User: How does a nanobody grip a surface where oily side chains lie among acids, amides and exposed backbone? That is the problem at this site on a Transposase IS200-like domain-containing protein from Cyanophyceae.

Target: MQKPKLKIFQRRLPHWELDGAVYFITFNTWEKLELSLEAREIVFNSCLFFDKNRYRIFVLVVMTNHVHLLIQPLLKSENEFWSLSNIMKSIKGYSAKQIPKVMKHLGTVWQDERYDRIIRNDEEFQQYWEYLRQNPVKAGLSSSPENYPFFWQLPE

Starting nanobody: QVQLQESGGGLVQAGGSLRLSCKASGISSNFQNNTWYRQAPGKERELVALINYYGQSTTVDSVKGRFTISRDNVQNTVYLEMNNLKPEDTAVYYCNAFSSSERDYYWGQGTQVTVSS

Backbone model:
């Protein structure tokens, strides 16, 4: 079947040495707190808020208790990229303040630690891209990746 | 400057239907998502329905099967089709939009929906 090969050719790792690395990121709710529909929208919008300004998102999925990103920090200044720590602080900060209000949740929203991994080649880029796409389907949240409202991928 | 204006509210008998509209003006790009919220007297505002950039929609359980959100990108208008209305649906309904390109949220002024028994 040629569909997998066509998708592979369409999802190539950027070859821009000046644009910085591409990361796969996962961050999780504290004690597997299940995010409501409104909470997932808040997180989704928080991730996209600085897209194309401080970072470029290739794929985003907000699950019920964790978030996955394929993301590339952009230049903050001539010789400095936005750090992952600053990016994550921005994304988590607003949602950590709002989610307790909308869910009437007492306590911590996010785990402090995150998982991150540099994407090293086209094959990894395609593998993680497809992994994120299939996440809502494998979790039974949607019949297809495009039917899950808290999934986003960079348009071609 | 982006502005949102709701219309279509009013008084309706239980079991009836209404169609709310939210027209956007001053847009430079498509919204990342559009949402309907409602606020009943003495209660906090709550999300009712959402439609994302790809046109995928979802509703909260309390209105599932009765309310449908849709969007017309040519007319820059978002709709909430409300069927089989109940007295507990009585509220001011607000439309909301998020634009990642503008990095801002926009709110309408609200439209009153009153469902009598």

Reply: It has to cover the nonpolar patches while giving buried polar groups a partner. Here the nanobody meets a helical face, target L37 to F50, and a mixed stretch from target E146 to Q153. Numbering is sequential along each chain, not by an antibody scheme. All structures and binding effects discussed here are computed, not measured. Each mutant is built on the incumbent, the best design so far, and compared with it.

User: What does Y105→Q do in CDR3?

Reply: Predicted binding is unchanged, so the starting design remains the incumbent. Tyrosine lies against target N45 and hydrogen-bonds to it, whereas glutamine only grazes it. That contact appears dispensable.

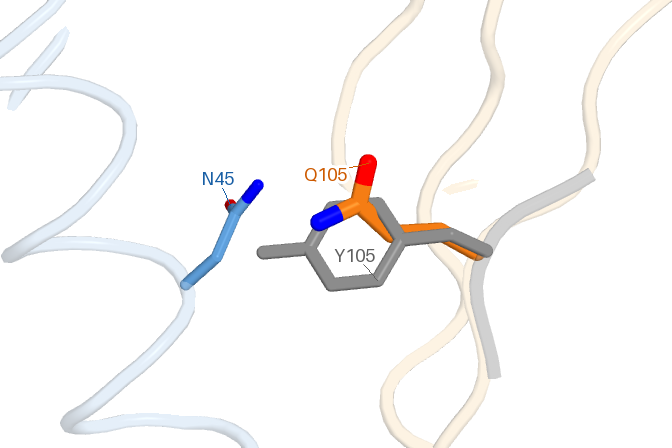
Y105→Q beside target N45, with the old side chain gray, the new one orange and target residues blue. In every panel, a dashed line is a polar contact in that particular model; only those that persist from model to model count as bonds in the text.

User: And N33→D + T35→Y + S100→A?

Reply: The calculation strongly disfavors this mutant. In the incumbent, CDR1's N33 and T35 hydrogen-bond to target N45 and E41 respectively, and CDR3's S100 rests on target L48. The mutant has no reliable placement, so neither its contacts nor the responsible change can be identified.

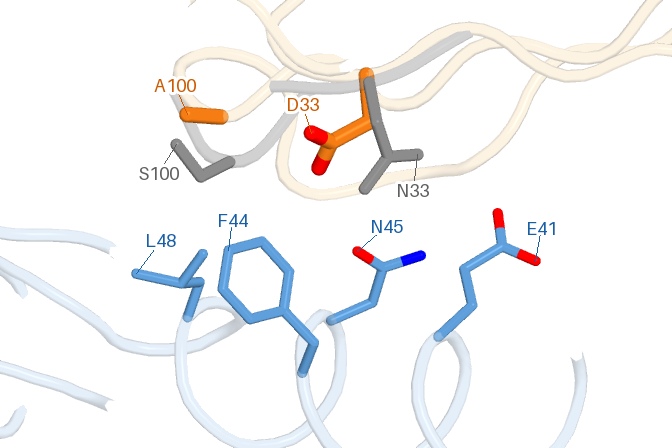
N33→D and S100→A, overlaid on the incumbent's pose, with target E41, F44, N45 and L48.

User: What about N33→Y alone?

Reply: It brings a large predicted loss. The asparagine that bonds to target N45 is gone, and no trustworthy binding arrangement emerges. A rigid ring may be too bulky this close to the helix.

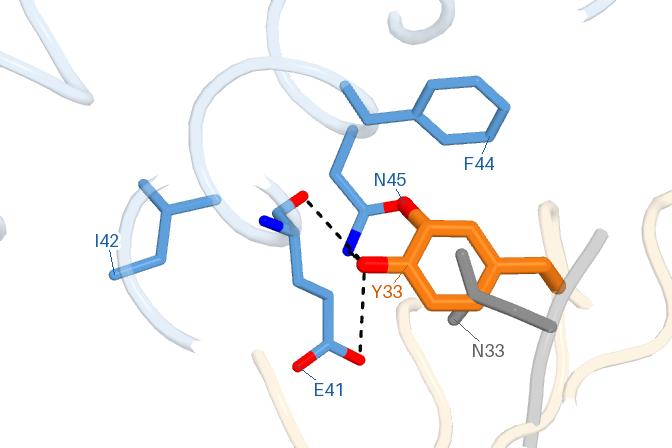
N33→Y with target E41, I42, F44 and N45.

User: How does Q56→G fare in CDR2?

Reply: Predicted binding is greatly improved, and this becomes the incumbent. Glutamine presses against target E146 and N147, while glycine only brushes them and P149. Binder N52 gains a hydrogen bond to the backbone of target Y148, though binder L47 leaves target L37. Removing the side chain probably lets CDR2 settle better against the target loop.

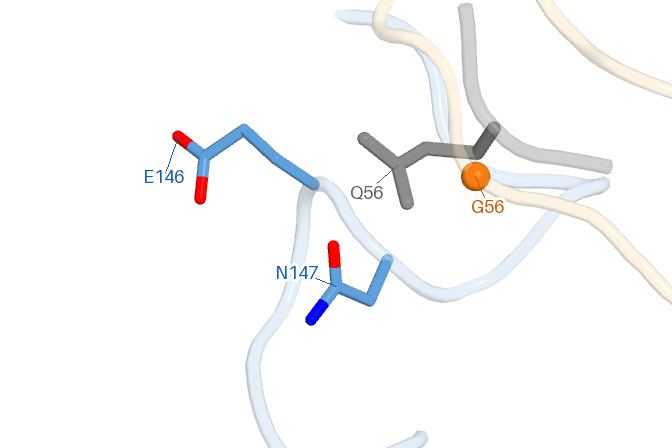
Q56→G beside target E146 and N147.

User: What happens with L50→Y + F98→I?

Reply: The modelled interface deteriorates sharply. In CDR2, tyrosine keeps leucine's contacts with target P149 and F150 and adds E41 and F44. In CDR3, isoleucine still meets target N45 and F49. Other contacts form, but binder Y54 loses target W152 and binder S100 loses target L48. The larger residue at 50 may shift the fit, although either change could be responsible.

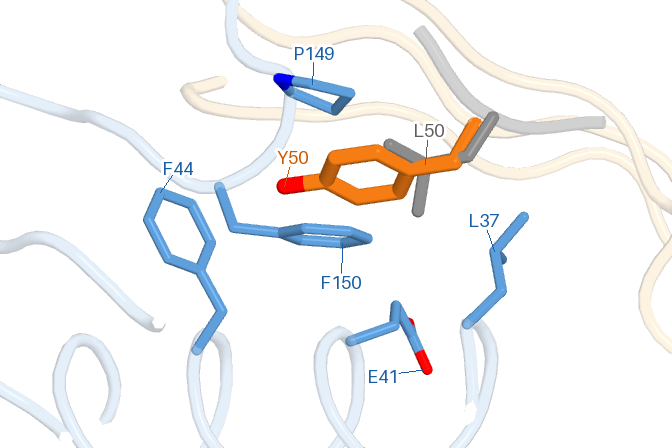
L50→Y with target L37, E41, F44, P149 and F150.

User: And N52→L, also in CDR2?

Reply: This is a large predicted loss. Asparagine hydrogen-bonds to the backbone of target Y148 and P149. Leucine is similar in size and contacts target F44 and P149, but cannot make those bonds. Covering polar backbone without pairing it is a likely cost, which new contacts elsewhere do not repay.

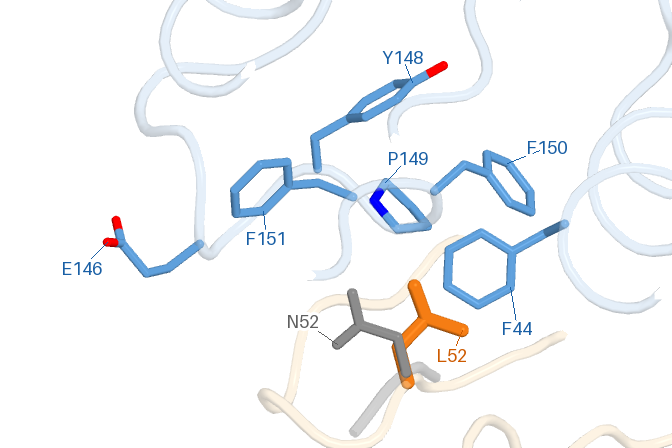
N52→L with target F44, E146 and Y148 to F151.

User: What about N52→Y + Y53→K?

Reply: Predicted binding is greatly reduced, and the nanobody's position becomes uncertain. Binder Y53 has no persistent target contact in the incumbent, so losing the backbone-binding amide at 52 is the natural suspect. The lysine's share remains unknown.

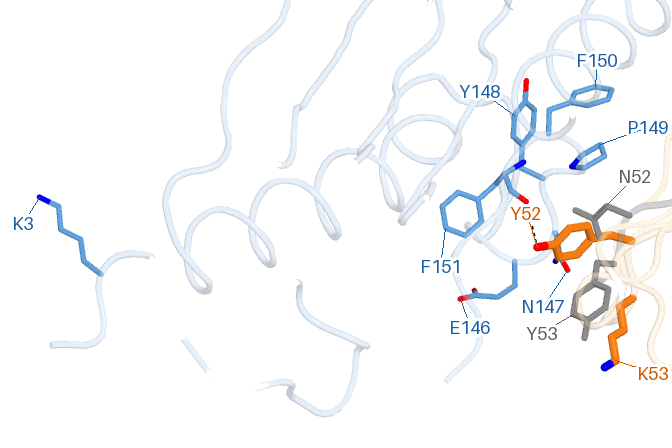
N52→Y and Y53→K with target K3 and E146 to F151.

User: How does T35→K + N96→D turn out?

Reply: There is no clear predicted gain or loss, and the incumbent stays. Lysine replaces threonine's hydrogen bond to target E41 with a salt bridge, while CDR3 position 96 gives up its faint contact with that acid. Binder Y37 loses its bond to target E41, and binder N52 gains one to target F151's backbone. These exchanges may simply cancel.

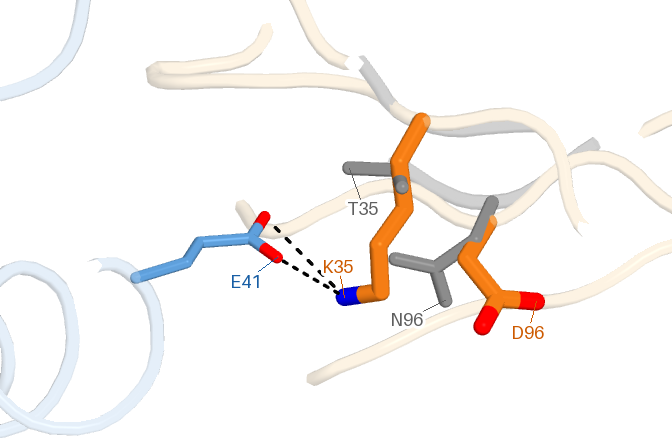
T35→K and N96→D around target E41.

User: What does G56→R + R103→V do?

Reply: It is heavily disfavored by the calculation, with no dependable pose. It puts a long side chain where glycine skims target E146 and N147, and removes the CDR3 arginine lying across target F49, F50 and N53. Crowding at one spot or lost coverage at the other could explain it.

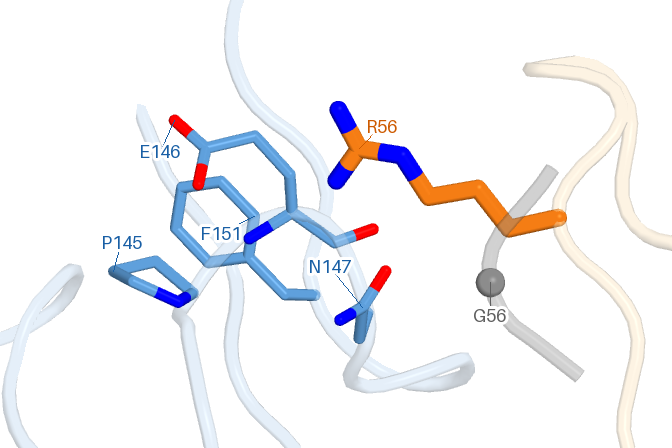
G56→R with target P145, E146, N147 and F151.

User: And Y54→N in CDR2?

Reply: The modelled interface holds level, so the change is not kept. Tyrosine contacts target E146 and W152 and bonds to the backbone of Q153, while asparagine only skims E146. Binder Y53 takes over the bond to target Q153, which may compensate.

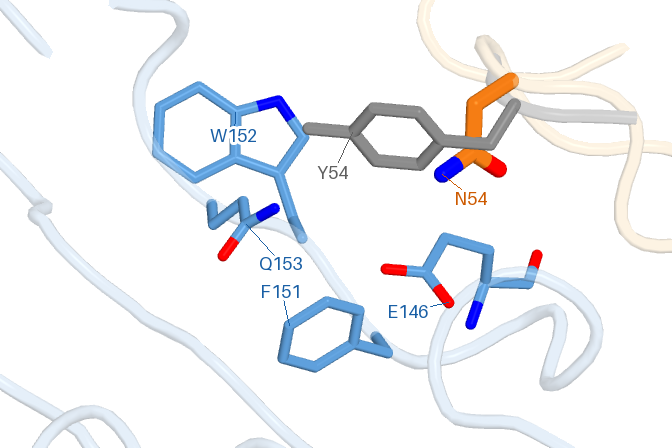
Y54→N with target E146, F151, W152 and Q153.

User: What comes of T58→I + Y105→S?

Reply: Predicted binding is about the same, and neither change is carried forward. Isoleucine in CDR2 covers target L37 and P149, as threonine does. Serine lets go of target N45, and binder Y54 slips off target W152. Again the tyrosine at 105 looks optional.

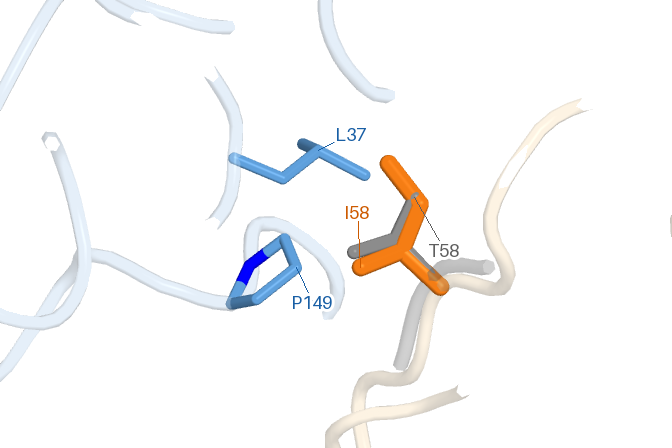
T58→I beside target L37 and P149.

User: What about Y105→D?

Reply: Here the predicted loss is large. Aspartate gives up target N45, but so does serine, so contacts alone do not explain it. Negative charge at this position may be the problem, perhaps because the target's helix is already acidic.

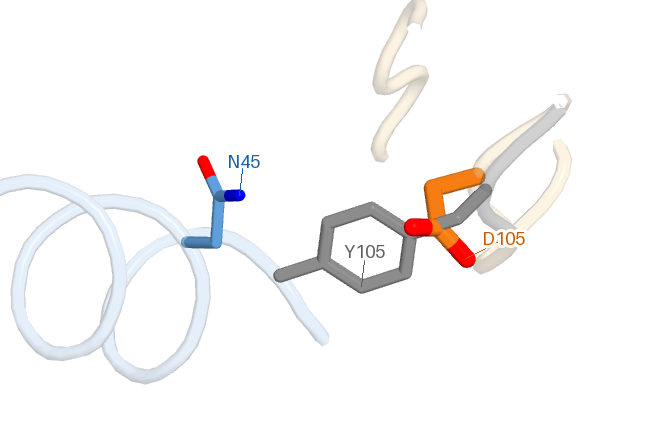
Y105→D near target N45.

User: And N52→Y + G56→Y + N96→K?

Reply: Predicted binding falls steeply, leaving no credible pose. Rings replace both the amide that binds target Y148 and P149 and the glycine beside target E146 and N147, while lysine enters near target E41. Crowding in CDR2 is plausible, but the effects cannot be separated.

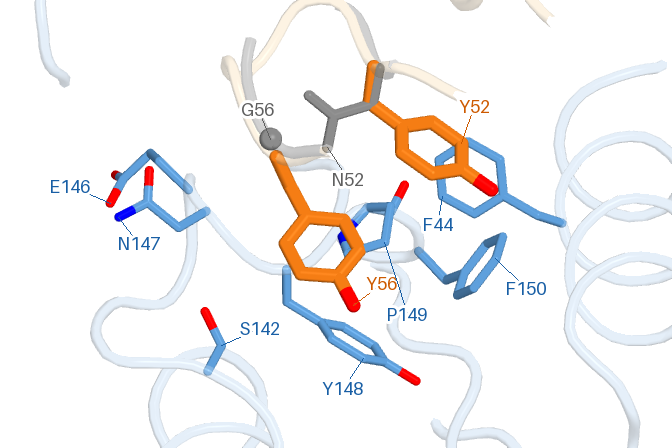
N52→Y and G56→Y, overlaid on the incumbent's pose, with target F44, S142 and E146 to F150.

User: How does Q32→D + Y54→A + S101→E fare?

Reply: It gives a predicted gain and becomes the incumbent. In CDR1, aspartate keeps glutamine's contact with target L48 but lacks its bond to W152 in this model. Alanine abandons target E146, W152 and Q153, and CDR3 position 101 stays clear of the target. Binder Y37 loses its bond to target E41. However, binder N52 now bonds to target F151's backbone, and binder S57 pairs backbone to backbone with target N147. Closer seating of CDR2 may be the benefit, though no single change can be credited.

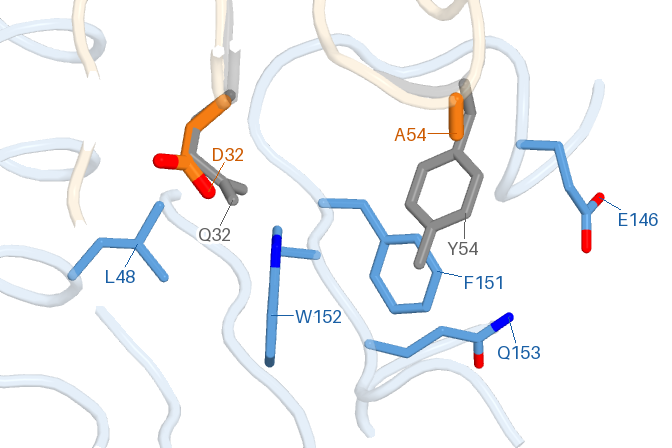
Y54→A and Q32→D with target L48, E146 and F151 to Q153.

User: What does D32→F + N33→E do?

Reply: The calculation disfavors it by a wide margin and cannot place it with confidence. A ring replaces the aspartate against target L48, and an acid replaces the partner of target N45. Both mutants with an acid at 33 fare badly, possibly through repulsion from target E41, but both carry other changes.

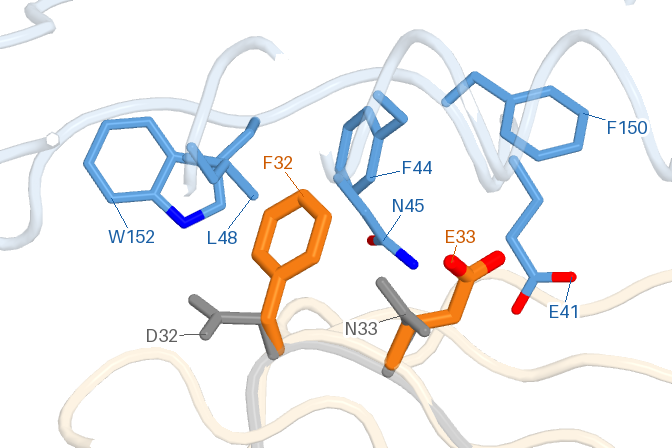
N33→E and D32→F, overlaid on the incumbent's pose, with target E41, F44, N45, L48, F150 and W152.

User: And S57→A in CDR2?

Reply: Predicted binding is essentially unchanged, so serine stays. Its backbone bond to target N147 gives way to light contact with N147 and P149, while binder Y37 regains target E41. That backbone bond alone does not seem decisive.

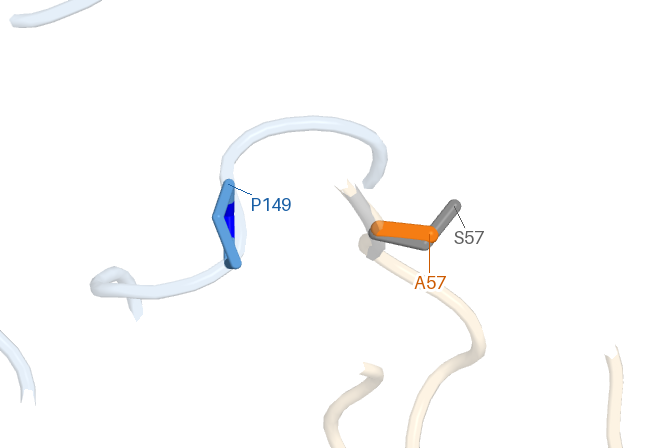
S57→A near target P149.

User: What about N33→M + T58→A?

Reply: The modelled interface improves, making this the incumbent. Methionine trades the hydrogen bond to target N45 for nonpolar contact with target F44 and F150. Alanine keeps target L37 but releases P149. Binder Y37 and L50 engage target E41, and binder L47 returns to target L37. A flexible, uncharged chain may fit between aromatics where tyrosine cannot, although alanine could contribute too.

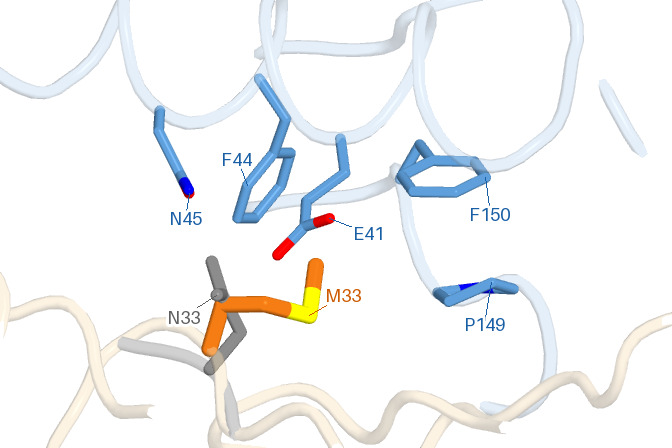
N33→M with target E41, F44, N45, P149 and F150.

User: How does N34→T + E102→L + Y105→S turn out?

Reply: The calculation is indifferent, and the incumbent stands. Binder positions 34 and 102 make no lasting target contact before or after. Serine again releases target N45, while binder M33 adds contact with target P149.

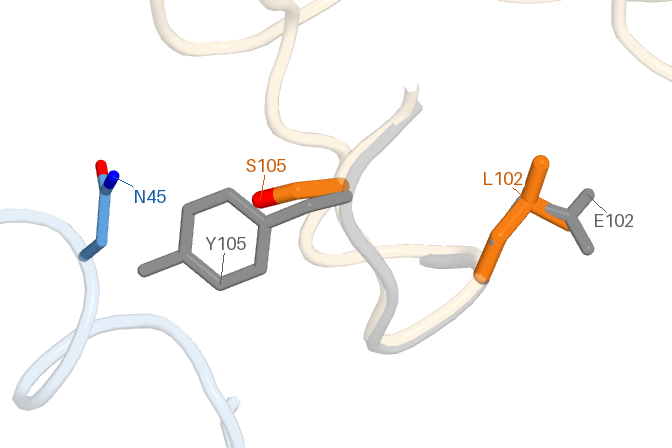
Y105→S and E102→L with target N45.

User: Which design comes out best overall?

Reply: The one carrying Q32→D + N33→M + Y54→A + Q56→G + T58→A + S101→E. It shows a large predicted gain over the start, with a confidently modelled interface.

Final nanobody: QVQLQESGGGLVQAGGSLRLSCKASGISSNFDMNTWYRQAPGKERELVALINYAGGSATVDSVKGRFTISRDNVQNTVYLEMNNLKPEDTAVYYCNAFSSEERDYYWGQGTQVTVSS

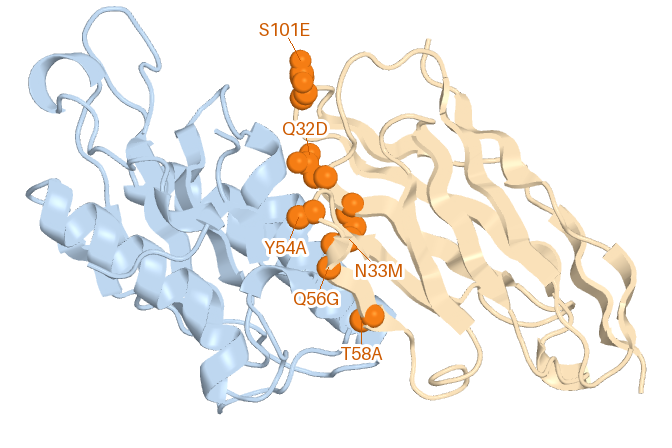
The final complex, with the target pale blue, the binder pale orange and side chains that differ from the start as orange spheres.

User: So what does this target want from a binder?

Reply: The predictions favor a CDR2 that fits closely along the target's backbone. Binder N52 supplies a small amide, bonding to target P149 and F151 in the final model, where binder G56 and S57 pair with the backbone of target E146 and N147. Glycine at 56 is the only gain traced to a single change. Alanine suffices at 54 and 58, with binder Y53 covering target W152.

Nonpolar coverage comes from binder M33 against target F44 and F150, L50 against target P149 and F150, and L47 against target L37. Binder T35 and Y37 give target E41 hydrogen-bonding partners. Binder F98 and R103 cover the region around target F49, though neither is changed in isolation.

The calculation argues against leucine at binder position 52, tyrosine at 33 and aspartate at 105, where neutral polar residues are tolerated. Less certainly, because the evidence comes from combined changes, it disfavors acids at 33 and bulky side chains at 50, 52 and 56.